Engineer: An arginine on the target, an RNA-binding protein from Bacteroidota, meets the backbone of our nanobody's CDR3 loop. Here are the sequences, numbered sequentially along each chain.

Target: MKSKIRKFEPQSVSKVLDEIIQSKALNNGITNARINELWFKLMGNNIFNYTEKISLKGKTLFVSLNNAALREELNYGKERIKKMINDQLGKETIGKVVLC

Starting nanobody: QVQLVESGGGLVQAGGSLRLSCAASGFTLRYSIVHWYRQAPGKEREWVAAITPSGALTHYADSVKGRFTISRDNAKNTVYLQMNSLKPEDTAVYYCNVISLSESDPDYDYWGQGTQVTVSA

Structure prediction before any mutation:
């Protein structure tokens, strides 16, 4: 009677965990970098002077702007901004845009 | 069909003035951020000025601050660049760039073909 060896080595489990962690980190890093590029392409480099921070948390894109008038003007177009970014990413990465 | 057409360029002596126009057809500029860029021979394209959709905010490159004024006239669907106290270093092709925030537009990034400004010493 011979046990059929399917080796469950600690190395095998560690590799699976490493691959999952690396894949998520890479996707998040690539997505964040592409969103930064798309924001500045859409708004122009000069709008960058008003943009304090861009962060994606879940499917919500937070854009911190240091000018209240600009926030009001861009708020009209936040659904368009969402669509523009998602179209360039090729999938619905962003579900909501919040200008803060 | 969306179109941007720049006009108002020409030959002018240093110290003179020109008014550039960027007229849009096929969509309204009211929902757009509009930039002016310029490109001199042998140089990279340079940002010049920007105006928000309402016109409430304007911004200028340091090299043109105080001499150039960007404005918009929504009734004419046109953005202007008033250029005063022109210098030979202002010689360039000037381009209008529109970033549309309107969901009805097929694209969000539009460029005109440019208008030549030549400032002689």
């Amino acid at each position: 009677m011979k046990s059929k060896i399917r080796k469950f080595e600690p190395q095998s489990v560690s590799k699976v965990l490493d691959e999952i962690i690396q894949s998520k980190a890479l996707n998040n890093g690539i997505t964040n970098a592409r969103i930064n590029e798309l924001w500045f392409k859409l708004m122009g480099n000069n709008i960058f002077n008003y943009t304090e921070k861009i962060s994606l948390k879940g499917k919500t894109l937070f854009v911190s702007l240091n000018n209240a008038a600009l926030r009001e003007e861009l708020n009209y177009g936040k659904e368009r901004i969402k669509k523009m970014i998602n179209d360039q990413l090729g999938k619905e990465t962003i579900g909501k845009v919040v200008l803060c | 069909q969306v179109q941007l057409v720049e006009s108002g360029g020409g030959l002018v002596q240093a110290g003179g003035s020109l008014r550039l126009s960027c007229a849009a057809s096929g969509f309204t500029l009211r929902y757009s951020i509009v930039h002016w860029y310029r490109q001199a021979p042998g140089k990279e394209r340079e940002w010049v000025a920007a105006i928000t959709p309402s016109g409430a905010l304007t911004h200028y490159a340091d090299s043109v601050k105080g001499r150039f004024t960007i404005s918009r006239d929504n009734a004419k669907n046109t953005v202007y660049l008033q250029m005063n106290s022109l210098k030979p270093e202002d010689t360039a092709v000037y381009y209008c760039n529109v970033i549309s925030l309107s969901e009805s537009d097929p694209d969000y990034d539009y460029w005109g073909q440019g208008t030549q400004v030549t400032v002689s010493a």

Analyst: That is the target's Arg80, on a largely helical surface. The binder's CDR2 hydrogen-bonds to target Glu73, and its CDR1 reaches target Met43 and Tyr76. All structures and binding effects here are a model's estimates, plausible but unmeasured.

Engineer: The starting design is our incumbent, the best so far. What do Y31F, T52S, S102R and E103L do?

Analyst: Predicted binding is about unchanged, so the incumbent stays. Phe31 in CDR1 still rests on target Tyr76, Ser52 in CDR2 keeps the bond to target Glu73, and Arg102 in CDR3 keeps a backbone bond to target Arg80. Leu103 removes a negative charge beside target Glu79 and packs there, which looks helpful but brings no net gain in this combination.

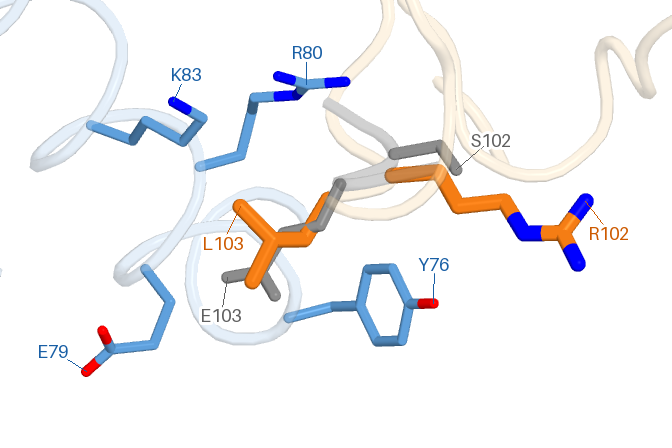
E103L and S102R near target Glu79, Arg80 and Lys83, with old side chains gray, new ones orange and target residues blue. In every panel, a dashed line is a polar contact in that particular model; some don't hold up in repeat predictions, and the text doesn't count them.

Engineer: What about T52L, D105E, P106H and Y108R?

Analyst: That variant is predicted to bind worse, and its placement is uncertain. Leucine cannot supply Thr52's side-chain bond to target Glu73. In CDR3, arginine replaces an aromatic ring lying on target Met84 and brings positive charge near target Arg80. Either could hurt.

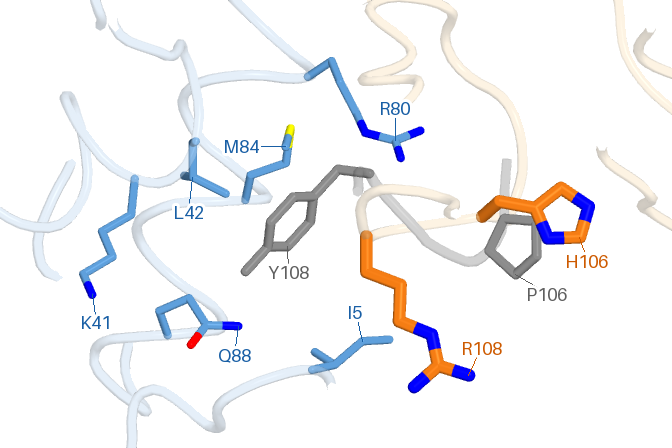
Y108R and P106H with target Leu42, Arg80, Met84 and Gln88.

Engineer: And P53A and L57Q in CDR2, with S100T and L101Y in CDR3?

Analyst: The prediction is far worse binding, with no reliable pose. Binder Leu57 and Leu101 sit against target Leu70 and Leu74. A polar glutamine and a bulkier tyrosine may fit those oily contacts poorly, though neither is tested alone.

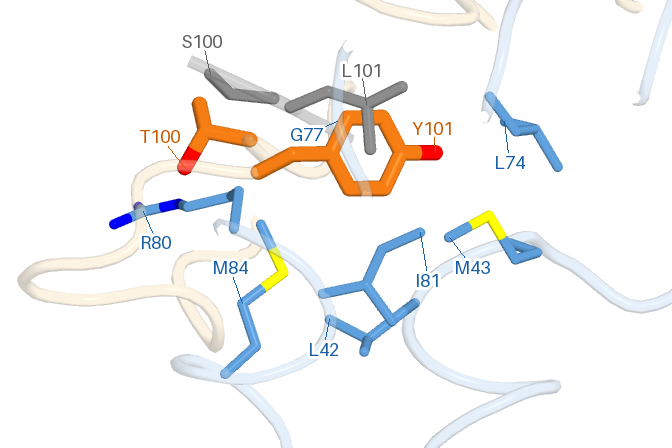
L101Y and S100T overlaid on the earlier pose, near target Met43, Leu74 and Arg80.

Engineer: How does a trial of I33N, L57Y, I99V and S102H fare?

Analyst: It is predicted to bind far worse, and the model cannot dock it convincingly. Asn33 puts a polar group in CDR1 near target Met43 and Leu74, Val99 shortens the CDR3 side chain touching target Leu42, and Tyr57 adds bulk by target Leu70. Together they may spoil the hydrophobic fit.

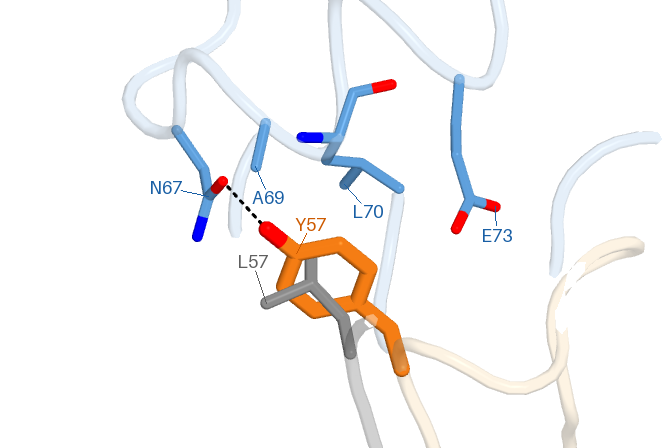
L57Y beside target Asn67, Ala69, Leu70 and Glu73.

Engineer: What does Y108E do by itself?

Analyst: With this mutation the nanobody is predicted to bind worse. Tyr108 packs on target Met84 and hydrogen-bonds to target Gln88. Glutamate gains a salt bridge to target Lys83, but loses the Gln88 bond and lies near the like-charged target Asp87. The ion pair apparently cannot make up for that and the missing ring.

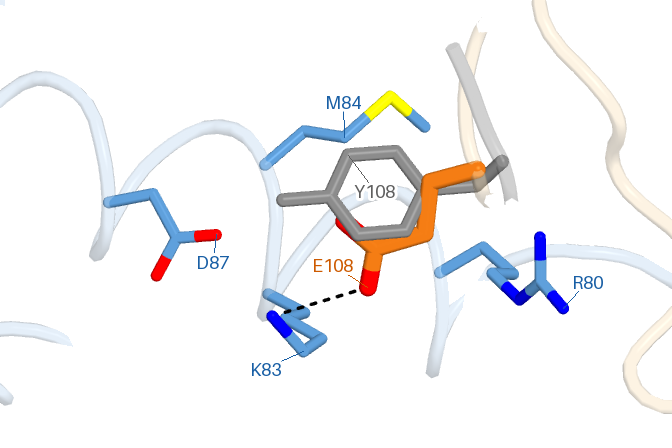
Y108E with the old binder overlaid on the new pose, near target Arg80, Lys83, Met84 and Asp87.

Engineer: And H35R, in CDR1?

Analyst: It is predicted to bind better and becomes the incumbent. His35 hydrogen-bonds to the backbone of target Met43, whereas arginine bonds to the backbone of target Lys41 and Leu42. Its long reach and hydrogen-bond donors probably suit the exposed carbonyls at this helix end. Here the credit belongs to a single mutation.

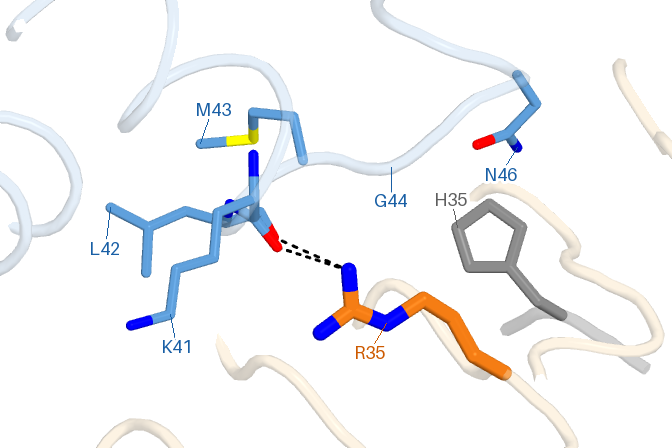
H35R beside target Lys41, Leu42 and Met43.

Engineer: With Arg35 in place, what about P53R, S54G, S102L and D107R?

Analyst: Far worse binding is predicted, and no pose is trustworthy. Glycine removes the Ser54 hydroxyl that bonds to target Glu73, and losing the neighboring proline may loosen CDR2. Arg107 also puts positive charge near target Arg80.

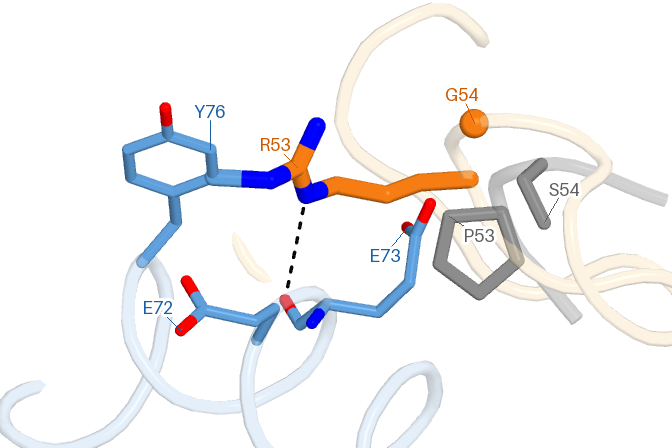
P53R and S54G near target Glu72, Glu73 and Tyr76.

Engineer: Suppose the mutations are all in CDR3: S100Q, L101K, D107S and Y108R.

Analyst: That design is predicted to bind far worse and has no dependable placement. Lys101 puts charge where leucine meets target Leu74. Arg108 replaces a tyrosine that now lies along target Arg80, Lys83 and Met84 and bonds to Asp87. Added positive charge plausibly suits neither spot.

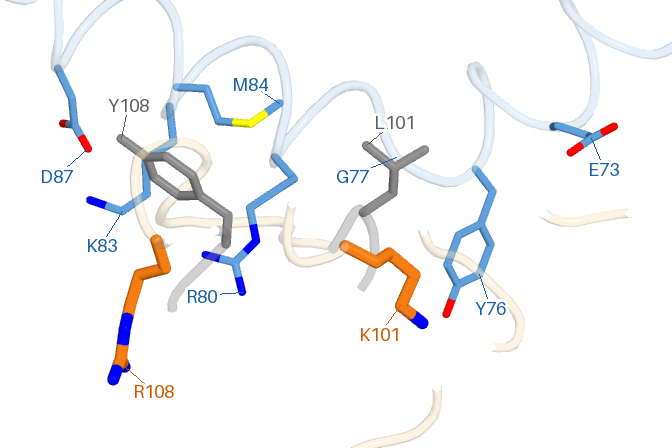
L101K and Y108R overlaid on the earlier pose, near target Gly77, Arg80, Lys83 and Met84.

Engineer: What comes of I33T, I99L, E103K and Y108E?

Analyst: They leave a binder predicted to bind far worse, with its pose unresolved. Thr33 offers less hydrophobic surface to target Met43 and Ile47, and Leu99 reshapes the contact with target Met84. Lys103 might complement target Glu79, but it arrives alongside Y108E, already unfavorable alone.

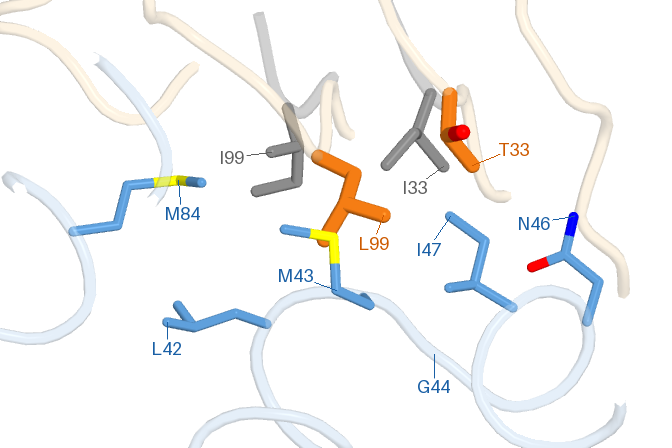
I99L and I33T overlaid on the earlier pose, near target Met43, Ile47 and Met84.

Engineer: How about I33F, A50E, I99M and D109N?

Analyst: This set is predicted to bind better, and all four carry forward. Phe33 trades target Met43 for Leu70 and Leu74 while keeping Ile47, and position 99, now methionine, moves from target Met84 to Met43. In CDR2, Glu50 packs on target Asn46, which alanine only grazed. Asn109 in CDR3 makes no lasting contact. Meanwhile binder Arg35 shifts its bond to the backbone of target Met43, and binder His59 gains one to target Tyr50. Fuller packing may explain the gain, but no one mutation can claim it.

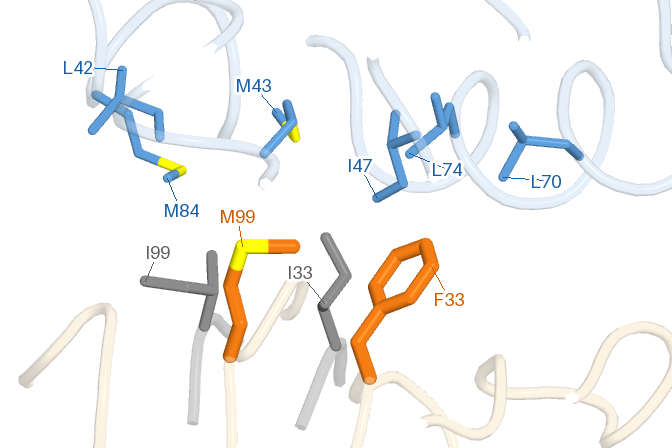
I33F and I99M among target Met43, Ile47, Leu70 and Leu74.

Engineer: What happens with R35P, P53H, L57F and Y108N?

Analyst: The variant is predicted to bind far worse, without a credible pose. Pro35 cannot donate arginine's hydrogen bond and may distort its strand. Asn108 gives up the ring lying on target Met84, while His53 and Phe57 add bulk against target Glu73 and Tyr50.

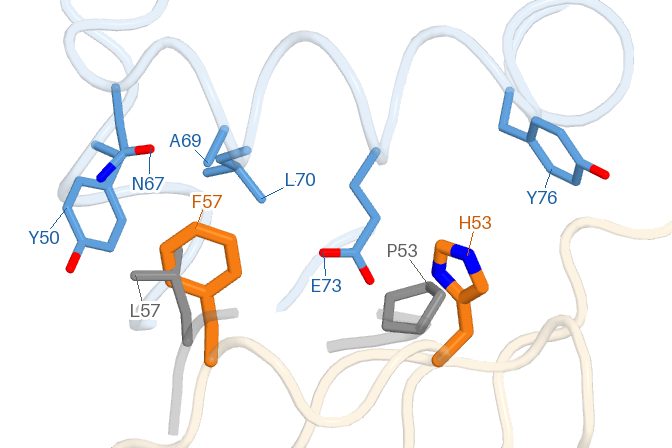
L57F and P53H near target Tyr50, Asn67 and Glu73.

Engineer: And Y31R, R35Y, S100D and P106K?

Analyst: Worse binding is the prediction. Arg31 still lies on target Tyr76, Asp100 only brushes target Arg80, and Lys106 gains a backbone bond to that arginine. But Tyr35 loses the bond to target Met43, binder Asp105 loses its bond to target Arg80, and binder Tyr108 lets go of target Asp87. The loss at position 35 is a reasonable suspect, given what H35R did alone.

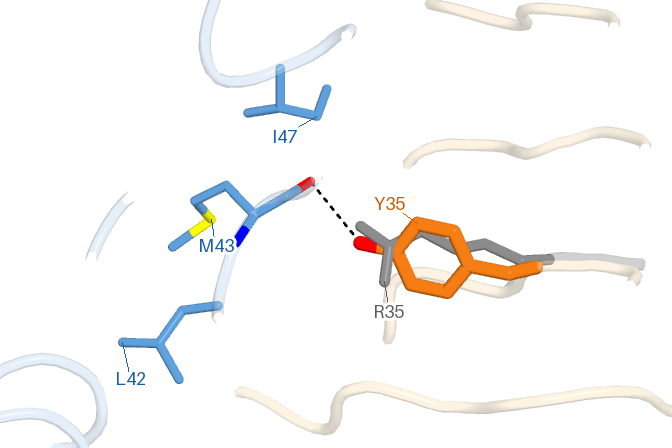
R35Y beside target Leu42, Met43 and Ile47.

Engineer: What about F33W, S102T, E103Q and D107Q?

Analyst: This one is predicted to bind far worse. Trp33 touches the same target residues as phenylalanine. Positions 102 and 107 lose their backbone bonds to target Arg80, though Gln103 gains one, and binder Leu101 slips off target Leu74. CDR3 may be seated less well, but the contacts do not fully explain so large a drop.

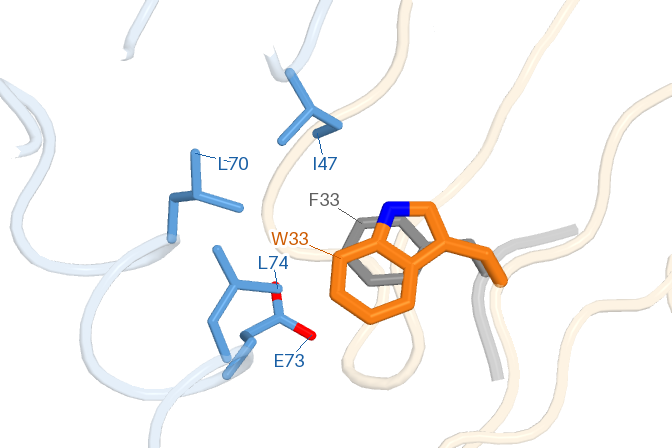
F33W against target Ile47, Leu70 and Leu74.

Engineer: How do F33I, S102R, E103L and D107T fare?

Analyst: Together they are predicted to bind better, giving a new incumbent. Leu103 removes the like charge beside target Glu79, packs on target Glu79 and Lys83, and adds a backbone bond to target Arg80. Arg102 keeps its own bond there. Thr107 and the restored Ile33 touch the target only lightly, and binder Leu101 loses its packing on target Leu74. Charge relief is an attractive explanation, but S102R and E103L gave no net gain in the first trial, so their company seems to matter.

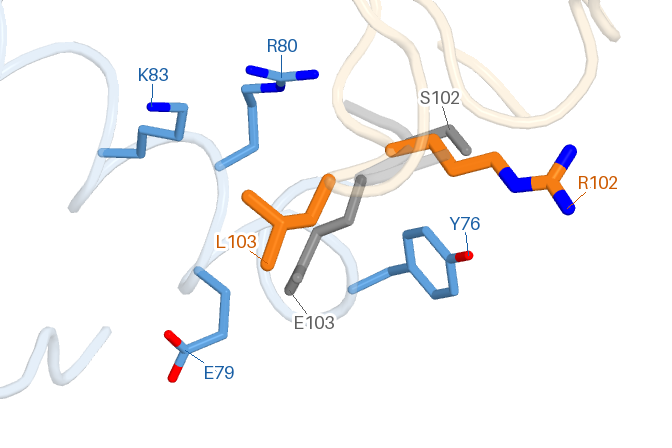
E103L and S102R near target Tyr76, Glu79, Arg80 and Lys83.

Engineer: From there, what do Y31N, R35H, T52L and R102N do?

Analyst: They yield a design predicted to bind worse. Asn31 stays on target Tyr76, and Asn102 keeps the backbone bond to target Arg80. However, His35 has no stable contact, and Leu52 touches target Glu73 without hydrogen-bonding to it. Those losses may outweigh the new backbone bonds from binder Ser100 and Thr107 to target Arg80.

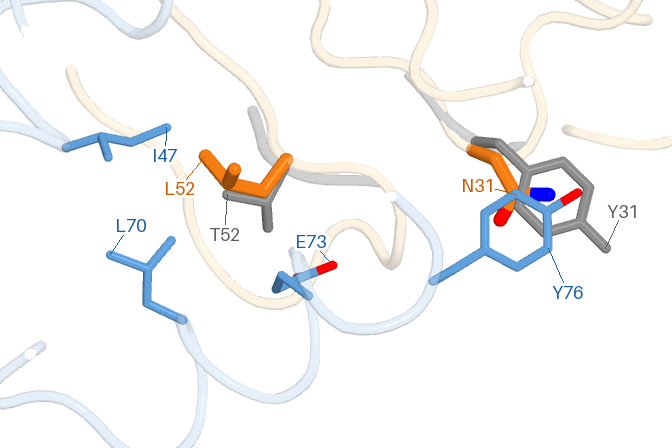
T52L and Y31N near target Leu70, Glu73 and Tyr76.

Engineer: And I33V, P53A, L101N and D105S?

Analyst: The model predicts far worse binding and cannot settle on a pose. Ala53 removes the proline ring resting on target Glu73, and Asn101 puts a polar group near target Leu74 and Ile81. Binder Ile33 and Leu101 make only glancing contacts, and Asp105 bonds through its backbone, so altered loop shape may also contribute.

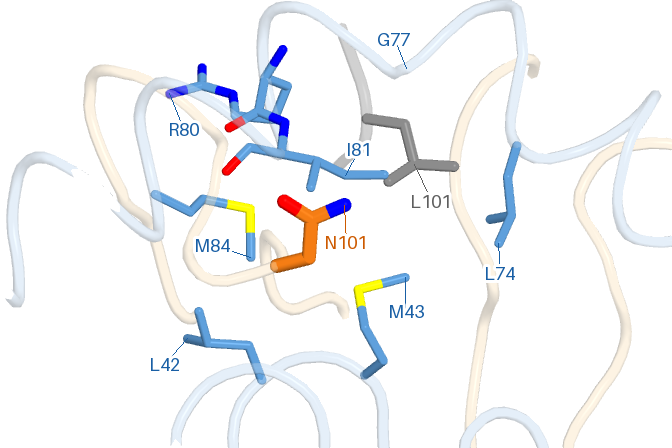
L101N overlaid on the earlier pose, near target Leu74, Gly77, Arg80 and Ile81.

Engineer: What of P53V, A56G, L57M and L103I?

Analyst: Although the mutations look mild, the result is predicted to bind far worse. Gly56 loses alanine's backbone bond to target Glu73 while Val53 gains one. Met57 still covers target Tyr50 and Leu70, and Ile103 keeps the bond to target Arg80 but leaves Glu79. These shifts hardly explain the size of the loss. Removing proline and adding glycine might make CDR2 too flexible.

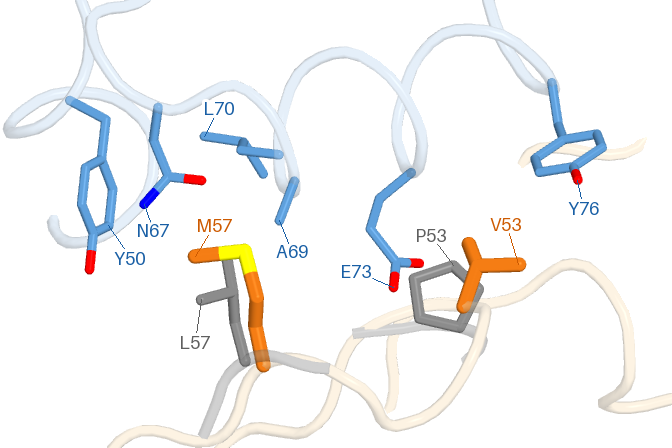
L57M and P53V near target Tyr50, Ala69, Leu70 and Glu73.

Engineer: How does the trial with Y31H, E50L, S54L and L101I go?

Analyst: It too is predicted to bind far worse. His31 loses hold of target Tyr76. Leu50 and Leu54 still pack, but give up side-chain hydrogen bonds to target Asn46 and Glu73. New contacts, including Ile101 on target Leu74 and Gly77 and a bond from binder Arg35 to target Asn46, apparently do not compensate.

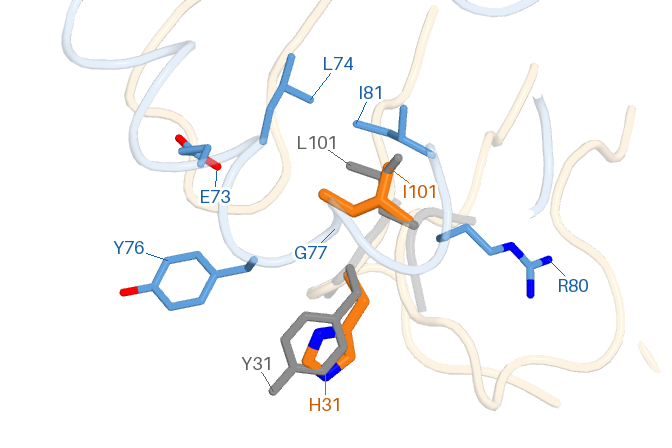
L101I and Y31H near target Leu74, Tyr76 and Gly77.

Engineer: And Y31R, E50H, M99W and L103Y?

Analyst: Predicted binding is far worse, with no believable pose. His50 replaces the glutamate bonded to target Asn46. Trp99 and Tyr103 put large rings where methionine meets target Met43 and leucine meets target Glu79 and Lys83. Crowding is possible, but the cause is unresolved.

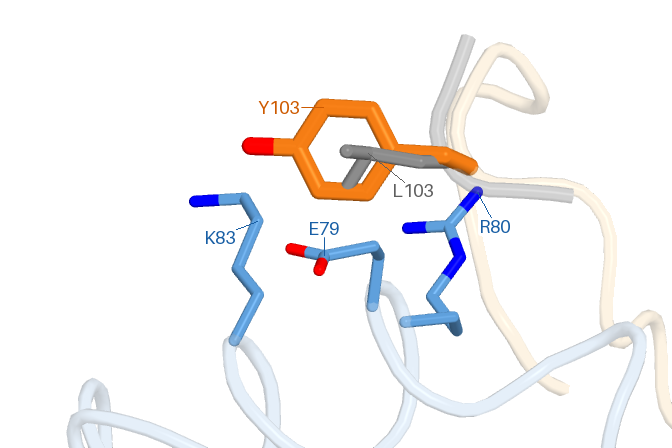
L103Y beside target Glu79, Arg80 and Lys83.

Engineer: Which design is best overall?

Analyst: The one from trial 14, which is predicted to bind far better than the start and has a confidently modelled interface. It carries H35R, A50E, I99M, S102R, E103L, D107T and D109N, with position 33 back at isoleucine.

Final nanobody: QVQLVESGGGLVQAGGSLRLSCAASGFTLRYSIVRWYRQAPGKEREWVAEITPSGALTHYADSVKGRFTISRDNAKNTVYLQMNSLKPEDTAVYYCNVMSLRLSDPTYNYWGQGTQVTVSA

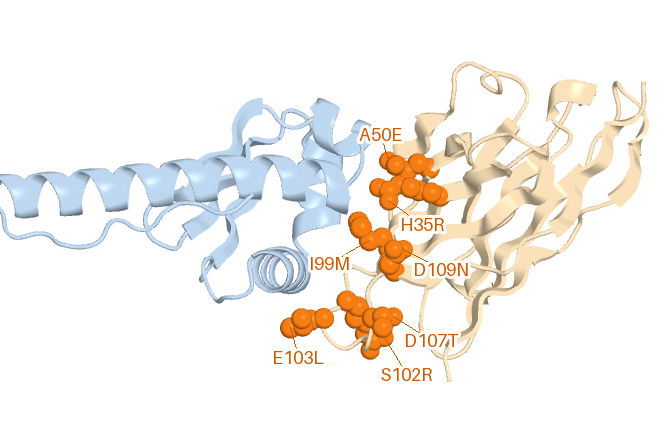
The whole final complex, with the target pale blue, the binder pale orange and side chains that differ from the start as orange spheres.

Engineer: So what does this target want from a binder?

Analyst: The predictions favor arginine at binder position 35, donating a hydrogen bond to the target backbone around Met43, and tyrosine at 108, lying over target Arg80 and Met84. These have the most direct support, from single mutations.

The rest is inferred from combined mutations. In CDR2, the predictions favor small hydroxyl side chains at 52 and 54 for target Glu73, with Pro53 between them. Binder Glu50 bonds to target Asn46, while binder Leu57 and His59 cover target Tyr50. Elsewhere, binder Tyr31 rests on target Tyr76, Met99 on target Met43, and an uncharged Leu103 beside target Glu79. CDR3 holds target Arg80 through its backbone at 102, 103 and 105, so loop shape probably matters as well as side-chain chemistry.

The predictions disfavor designs that replace Tyr108 with a charged residue, remove Pro53, strip the hydrogen-bonding side chains facing target Glu73, or put polar groups at binder positions 33 and 101, next to the target's hydrophobic patch.